# Designing a helical minibinder against initiation factor IF-1

A protein surface that mixes acidic side chains with exposed aliphatic ones poses an awkward problem: a partner has to cover the greasy parts without stripping water from charges it cannot compensate. This site on translation initiation factor IF-1 from Campylobacter jejuni, built from strands, loops and a short helical turn, was such a surface.

Target sequence: MAKDDVIEIDGTVLEALPNANFKVELDNKHVILCHIAGKMRMHYIRIMPGDKVKVELTPYSLDKGRITFRYK

Starting design, a 92-residue minibinder: SEEEQRRRYFRMIRRIIKRYYESGREFSEESFRMIEDLFRQVAEEPLSGSVLKDMMFLMEYLLELVKKQDPEKYEKFMKLYRRVKRKAEAQQ

This is the structural model for those sequences.
Amino acid sequence: MAKDDVIEIDGTVLEALPNANFKVELDNKHVILCHIAGKMRMHYIRIMPGDKVKVELTPYSLDKGRITFRYK
Amino acid sequence: SEEEQRRRYFRMIRRIIKRYYESGREFSEESFRMIEDLFRQVAEEPLSGSVLKDMMFLMEYLLELVKKQDPEKYEKFMKLYRRVKRKAEAQQ
């Protein structure tokens, strides 16, 4: 199923980029490009450098993640 | 098939990572056995270069988490990982 095809990992936002993209440092210190999920945009969730986030990865693109949650 | 192999390994890794976070960022002995099984299978199974590269990325992610928790396990898994790296280099 599509849900079984995503890995959820935590990361820290390093930098905001144009078009709602972000550089995110994963727990293993690798930095990947992420975009914010549409659901978070619809709820006006603002992502800033230093924020802790949950990132989804798929088997088809491991070098670009999707931010789905901002931790407090 | 290549797709089936990719999905199988991806799900194995997903399960390990999910357990890690659910346990407060800690691997149990069961999780270490799951990681060892994963690394042995990737090292032994014929895989395409594309699948192998993707698995190596995720295996490196796991290795860094293991290193922070248990350096002995890290060294054990790193030995298996070096076999994976050599296989990947031979295929390019």

All structures were predicted, and every outcome came from comparing computed interfaces, with nothing measured. In each trial a script edited the parent sequence, meaning the best design up to that point.

## The two binding helices

Trial 1 was R25S/Y61K/E64L. The binder's loop residue Arg25 had formed salt bridges with target Asp10 and Asp27. On helix 3, Tyr61 had rested against target Ile9, Asp27 and Asn28, and Glu64 against the same asparagine. In this variant, predicted recognition of the target was far poorer than in the parent sequence. No reliable pose emerged, but losing both a charge pair and an aromatic cover was a plausible cause.

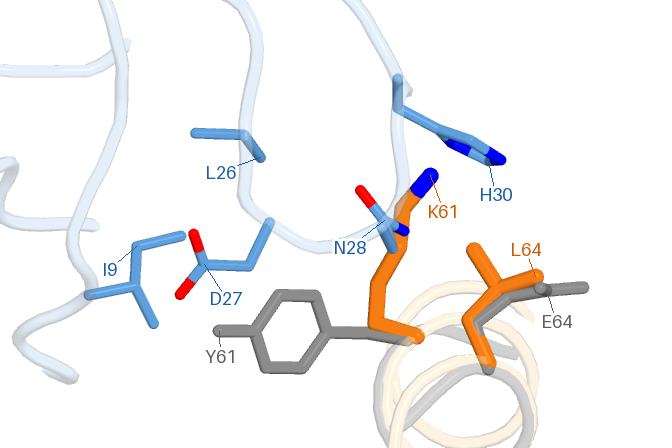
Y61K and E64L laid onto the earlier pose near target Ile9, Asp27 and Asn28, with old side chains gray, new ones orange and target residues blue. These views use one predicted model apiece and draw its polar contacts as dashes; the discussion ignores those that don't recur across predictions.

Trial 2, R7Y/I13W/F57S, involved both helices. On helix 1, Arg7 had paired with target Asp5 and hydrogen-bonded to target Tyr60, while Ile13 touched target Ile7. On helix 3, Phe57 had met target Leu62. When these edits were modeled, the complex was greatly destabilized. The binder could not be placed with confidence, and lost charge, added bulk and lost packing were all possible reasons.

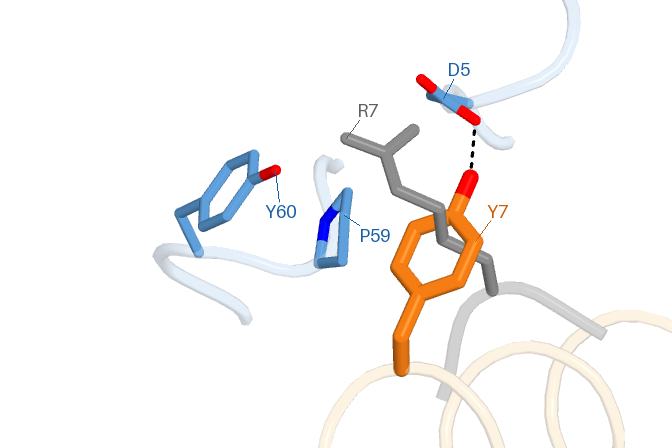
R7Y beside target Asp5, Pro59 and Tyr60.

## Helix 1 and the patch between target Ile7 and Pro59

Trial 3 made F10V/Y21W on helix 1. Phe10 had lain across target Asp5, Val6, Ile7, Thr58 and Pro59. Tyr21 had covered target Ile9 and Asp10, hydrogen-bonding to the Asp10 backbone and to Asp27. The prediction marked this as probably a worse binder. Val10 reached only target Pro59 and Tyr60, Trp21 lay against target Glu8, and binder Arg7 and Arg11 lost their salt bridges to target Asp5. Either edit could have unsettled the helix.

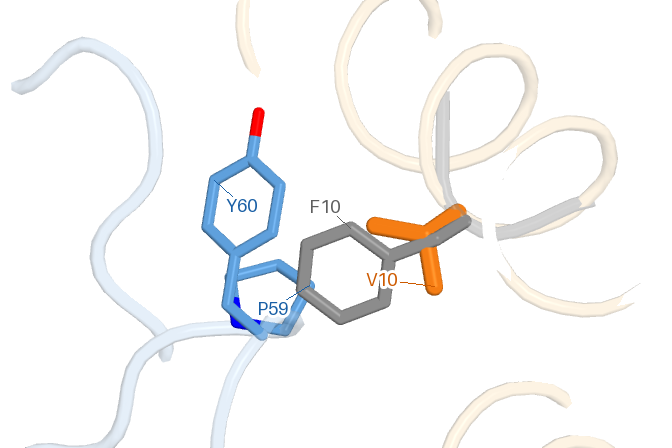
F10V near target Pro59 and Tyr60, with the old binder laid onto the new pose.

Trial 4, F10Y/L58V/Y61K, changed the same phenylalanine, along with Leu58, which had touched target Ile7 and Leu62, and Tyr61, which had covered target Ile9. Computed recognition fell far below that of the parent sequence, and no dependable pose was found. A hydroxyl may have been costly to bury at position 10, or helix 3 may have given up too much nonpolar surface.

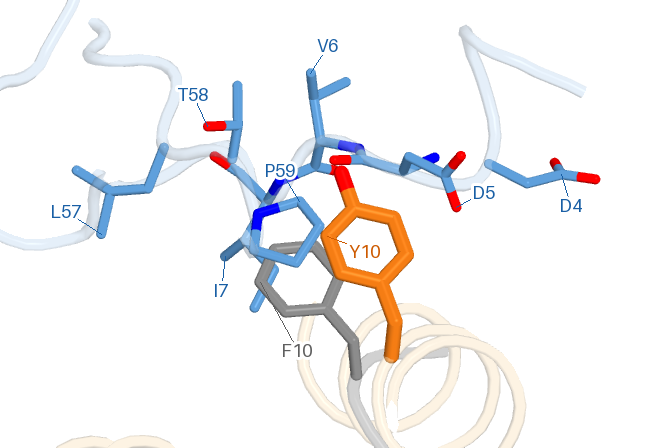
F10Y laid onto the earlier pose among target Asp5, Ile7, Thr58 and Pro59.

Trial 5 was F10W/E60D. Phe10 had spanned the patch from target Asp5 to Pro59, whereas Glu60, on helix 3, had only grazed target His30. The modeled complex was stabilized, and both edits entered the parent sequence. Trp10 hydrogen-bonded to the backbone of target Asp5 and extended its packing to target Leu57 and Leu62, while Asp60 hydrogen-bonded to target Asn28 and His30. An indole offers a broader face than a phenyl ring, plus an NH donor, which would suit a greasy patch edged by exposed backbone. The shorter acid may also have been better placed, so the credit could not be divided.

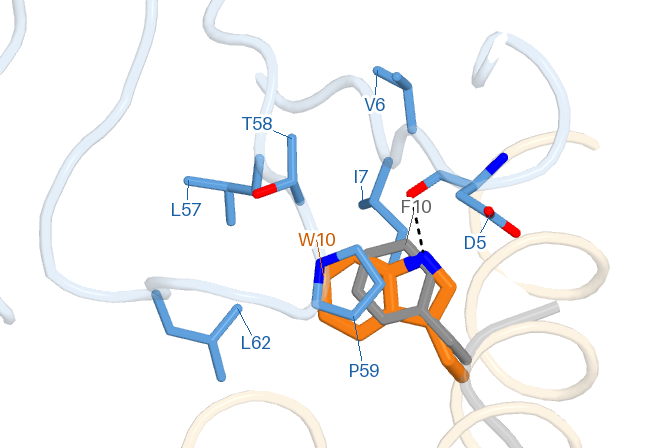
F10W against target Asp5, Ile7, Leu57, Pro59 and Leu62.

Trial 6, W10F/D60E/L65K, reversed those two edits and replaced Leu65, which had leaned on target Asp27 from helix 3. By prediction, this was probably a weaker binder. Phe10 lacked the backbone hydrogen bond and the reach to target Leu57, and Glu60 merely brushed target Asn28 and His30. Lys65 gained a salt bridge and a backbone hydrogen bond with target Asp27, apparently too little compensation.

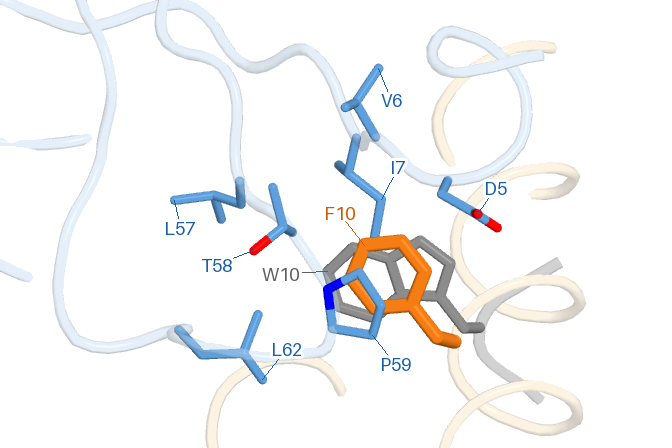
W10F with target Asp5, Val6, Ile7, Leu57 and Pro59.

## The target's first strand and the region around Asn28

Trial 7 introduced I17E/Y21T/K68I. On helix 1, Ile17 and Tyr21 had shared target Ile9, with the tyrosine also holding the backbone of target Asp10. Lys68, on helix 3, had just reached target Asp27. In this variant, predicted recognition was poorer than in the parent sequence. Neither Thr21 nor Ile68 kept a lasting contact, and Glu17 sat close to target Glu8. Trading a hydrophobic contact for repulsion between acids probably contributed.

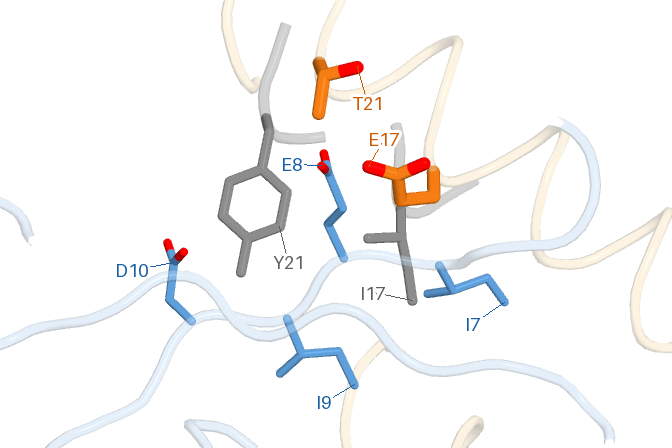
I17E and Y21T along target Ile7, Glu8, Ile9 and Asp10.

Trial 8, W10A/R14H, replaced the indole over target Ile7 and Pro59 and the arginine one turn along. Arg14 had hydrogen-bonded to the target backbone at Asp4 and Val6 and lain against Asp4 and Ile7. In the model the complex was severely destabilized, with no trustworthy pose. Alanine presumably left the patch uncovered, and histidine has neither the reach nor the dependable charge of arginine.

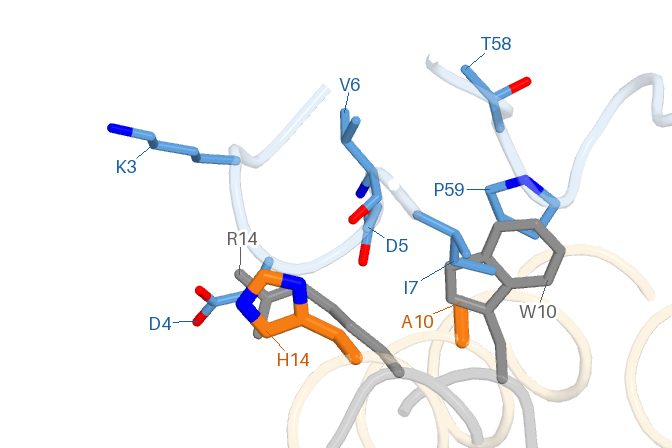
W10A and R14H near target Asp4, Asp5, Val6 and Ile7.

Trial 9 put F57P/D60E/Q69E into helix 3. In this parent sequence Phe57 had nestled against target Leu26, His30 and Ile32, Asp60 had bonded to target Asn28 and His30, and Gln69 had no regular partner. The computed verdict was probably a much worse binder. Pro57 and Glu60 made only glancing contacts, Glu69 stayed free, and binder Leu58 came off target Ile7. Besides removing the aromatic ring, proline may have distorted the helix.

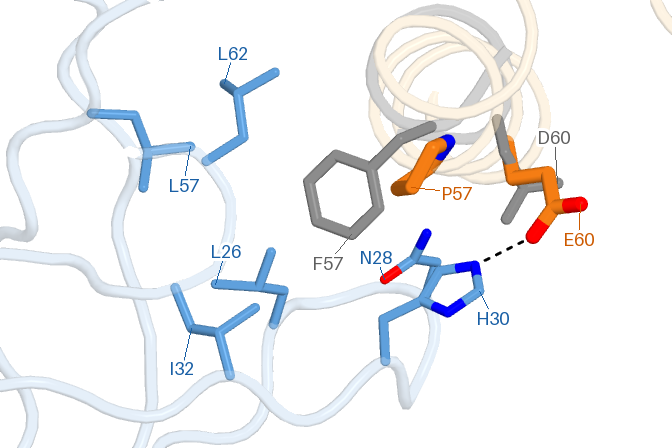
F57P and D60E facing target Leu26, Asn28, His30 and Ile32.

Trial 10, W10N/R14Y, returned to the pair that had held the target backbone from Asp4 to Val6. Modeled recognition was far poorer than in the parent sequence, and the binder's placement was uncertain. Asparagine can donate a hydrogen bond but has little nonpolar surface, and tyrosine cannot mimic a guanidinium group, so both roles were probably compromised.

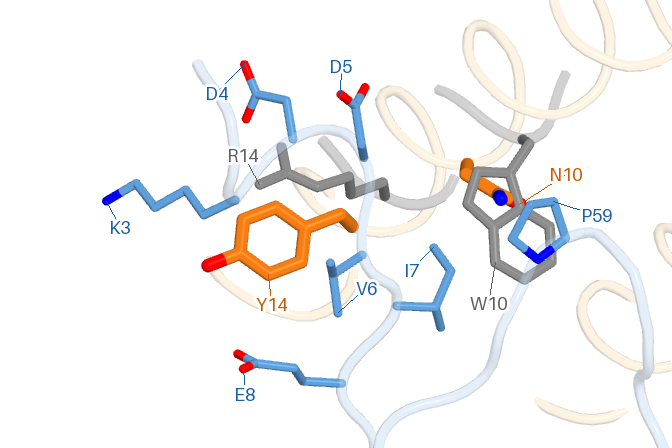
R14Y and W10N beside target Asp4, Asp5, Val6 and Ile7.

Trial 11 was R6W/I13F/Y61N. On helix 1, Arg6 had skimmed target Pro59 and Ile13 had touched target Ile7, while Tyr61 had spread over target Ile9, Leu26, Asp27 and Asn28. When this set was modeled, the complex was strongly destabilized. Trp6 gained contacts with target Pro59 and Leu62, and Phe13 stayed on target Ile7, but Asn61 held only target Asn28. Binder Ile17, Phe57 and Leu58 lost target Ile9, Ile32 and Ile7, respectively, suggesting that gains at the edge could not replace packing across the strands.

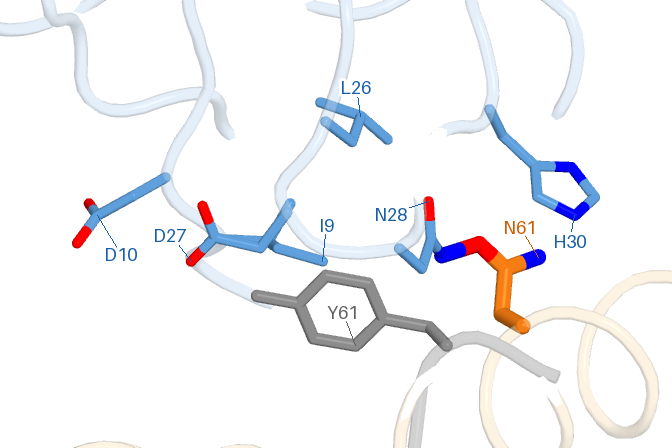
Y61N with target Ile9, Leu26, Asp27 and Asn28.

Trial 12, W10L/F57N, exchanged the rings that had covered the target's Ile7 patch and its Leu26, His30 and Ile32 cluster. The prediction indicated a probably far weaker binder and gave no credible pose. Leucine is greasy but lacks the indole's flat face and donor, although the polar Asn57 could equally have been responsible.

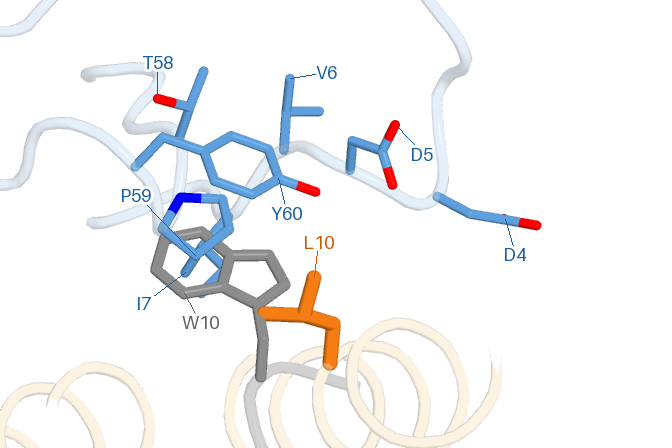
W10L among target Asp5, Val6, Ile7 and Pro59.

Trial 13 made Y21H/G49R/L65Q. Tyr21 had lain on target Ile9 and Asp10, and Leu65 on target Asp27, while Gly49 of helix 3 had no consistent contact. In this variant, predicted recognition improved, and all three edits were carried into the parent sequence. His21 only skirted the target strand, Arg49 found no partner, and Gln65 hydrogen-bonded to the backbone of target Asp27. Nearby, binder Phe57 gained a backbone hydrogen bond with target Asn28 and Glu64 met target Lys29, though Asp60 let go of target Asn28 and Tyr61 of target Leu26. Helix 3 may have settled better against this polar loop, but the contacts did not clearly explain the gain.

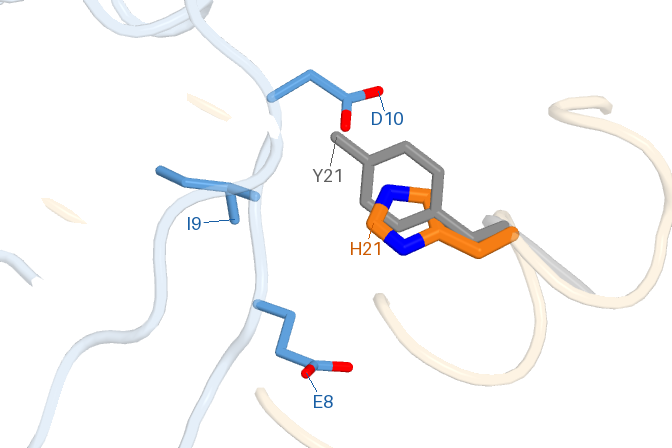
Y21H next to target Glu8, Ile9 and Asp10.

## Around the target loop from Pro59 to Leu62

Trial 14, E3D/K76R, altered residues on helices 1 and 4 that had made no persistent contact with the target. The modeled complex was essentially unaffected, and the parent sequence stood. Neither replacement engaged the target, as might be expected of charge-preserving swaps outside the interface.

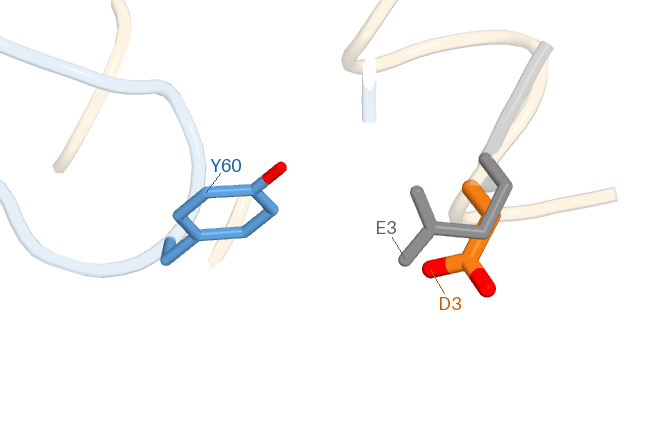
E3D and target Tyr60.

Trial 15 was R7H/W10S/F57V. Arg7 had paired with target Asp5, Trp10 had filled the adjoining patch, and Phe57 had touched target Leu26, His30, Ile32 and Leu62. This was computed to be, in all likelihood, a much worse binder. The pose shifted: His7 had no partner, Ser10 bonded to the backbone of target Pro59 and touched Tyr60, and Val57 kept its backbone bond with target Asn28 but packed only against His30. Binder Ile13 moved from target Ile7 to Pro59, as though the larger side chains had been holding the helix in register.

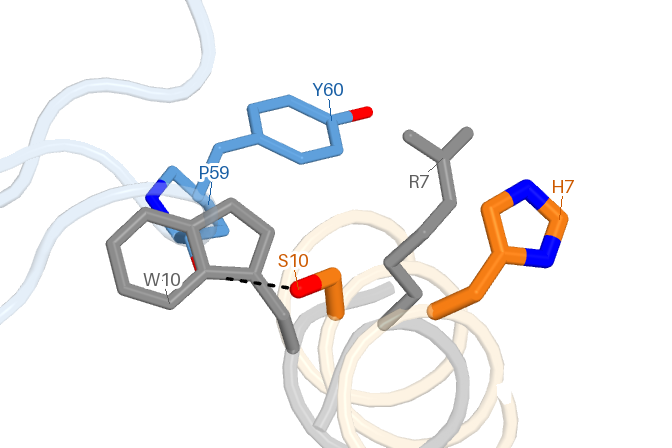
W10S and R7H near target Pro59 and Tyr60, with the old binder laid onto the new pose.

Trial 16 introduced K18R/D54M. Lys18, on helix 1, had been unengaged, and Asp54, on helix 3, had rested on target Leu62. Predicted recognition was about equal to that of the parent sequence, which was retained. Arg18 brushed target Lys3 and Val6, and Met54 reached target Pro59 as well as Leu62. Losses elsewhere, including the salt bridge from binder Arg11 to target Asp5, may have offset this.

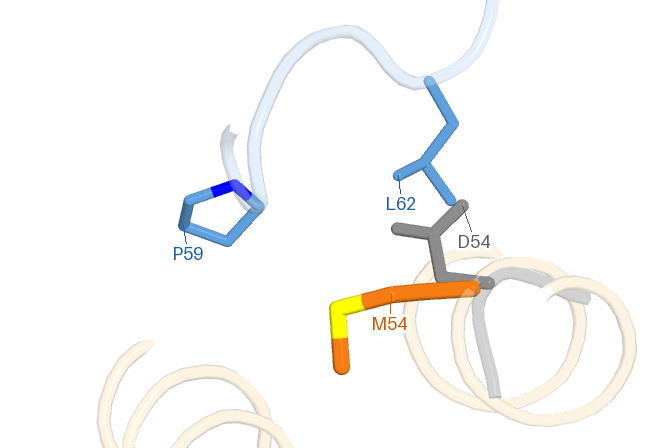
D54M beside target Pro59 and Leu62.

Trial 17, S23G/D54M/K76R, combined the same edit beside target Leu62 with changes at Ser23 of helix 1 and Lys76, neither of which had a steady partner. When it was modeled, the complex was little changed, and the edits were not kept. Met54 again added target Pro59, and binder Glu3 and Arg6 engaged target Tyr60. These extra contacts did not account for the flat result.

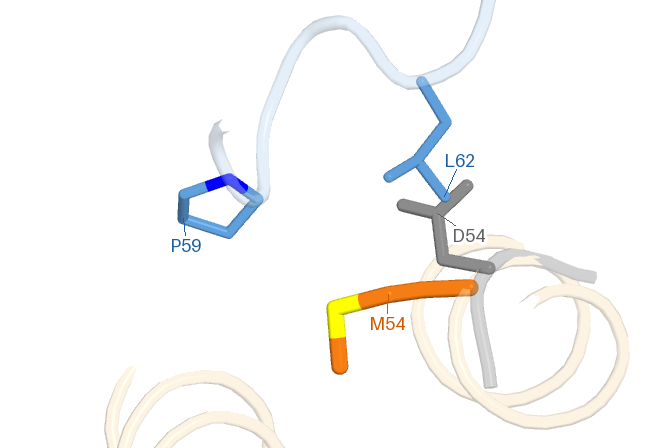
D54M with target Pro59 and Leu62.

Trial 18, E3D/D54M, changed the unengaged Glu3 together with Asp54, the neighbor of target Leu62. The prediction pointed to a probably neutral change, so the parent sequence stayed. Asp3 hydrogen-bonded to target Tyr60 and Met54 covered target Pro59 and Leu62, but helix 1 lost contacts with target Asp5, Ile7 and Ile9. Taken together, the methionine variants suggested that more contact along this loop brought little net benefit.

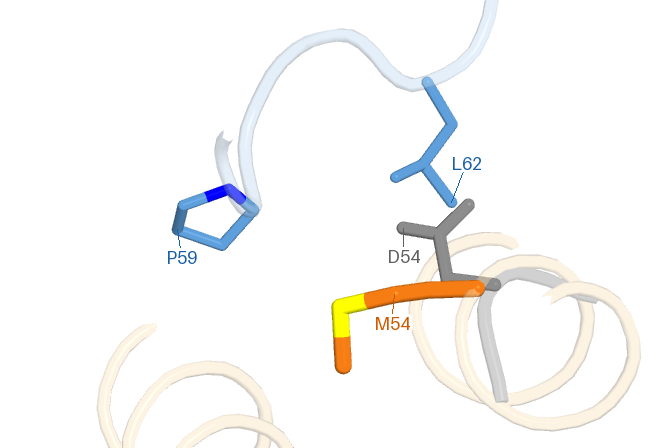
D54M facing target Pro59 and Leu62.

Trial 19 was E3D/K53L, and neither Glu3 nor Lys53, on helix 3, had held the target steadily. Computed recognition roughly matched that of the parent sequence, and the edits were dropped. Both new side chains also lacked lasting contacts, which probably explained the indifference.

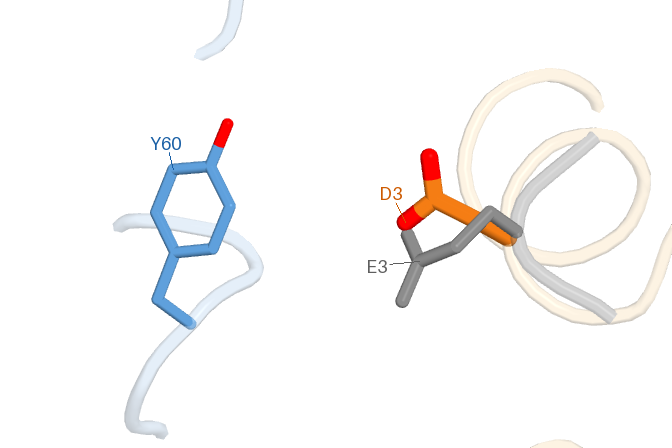
E3D shown with target Tyr60.

## The interface as a whole

The best design came from trial 13 and carried F10W/Y21H/G49R/E60D/L65Q. It was predicted to be far better than the starting design, with a confidently modeled interface.

Final sequence: SEEEQRRRYWRMIRRIIKRYHESGREFSEESFRMIEDLFRQVAEEPLSRSVLKDMMFLMDYLLEQVKKQDPEKYEKFMKLYRRVKRKAEAQQ

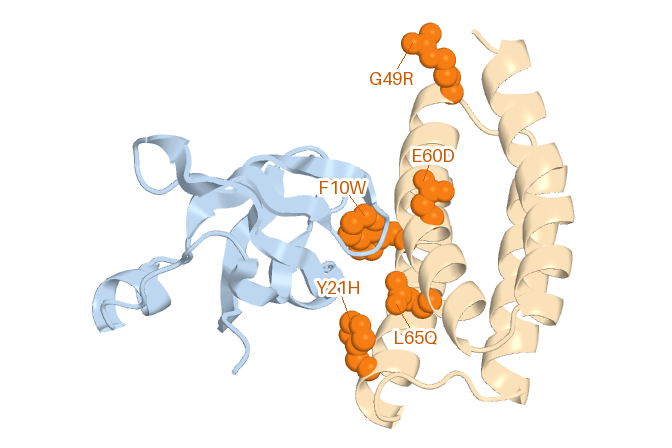
The whole final complex, with the target pale blue, the binder pale orange and side chains that differ from the start as orange spheres.

The predictions favored a binder that laid aromatic rings over the target's nonpolar surface: tryptophan at position 10, spanning target Ile7 to Leu62 and bonding to the Asp5 backbone, phenylalanine at 57 against target Leu26, His30 and Ile32, and tyrosine at 61 over target Ile9. Binder Ile13, Ile17 and Leu58 completed the cover of target Ile7 and Ile9. Around that center, the favored design used arginines at 7, 11 and 25 to pair with target Asp5 and Asp10, and another at 14 to hold the target backbone. Its Asp60 and Gln65 supplied hydrogen bonds to target His30 and Asp27.

Because edits always came in groups, each positional preference remained an inference. The predictions disfavored variants that shrank the rings at binder positions 10, 57 or 61, replaced the contacting arginines, put proline into helix 3, or set an acid beside target Glu8. They were largely indifferent to the changes tried at binder positions 3, 18, 23, 53, 54 and 76, even when these added contacts at the rim.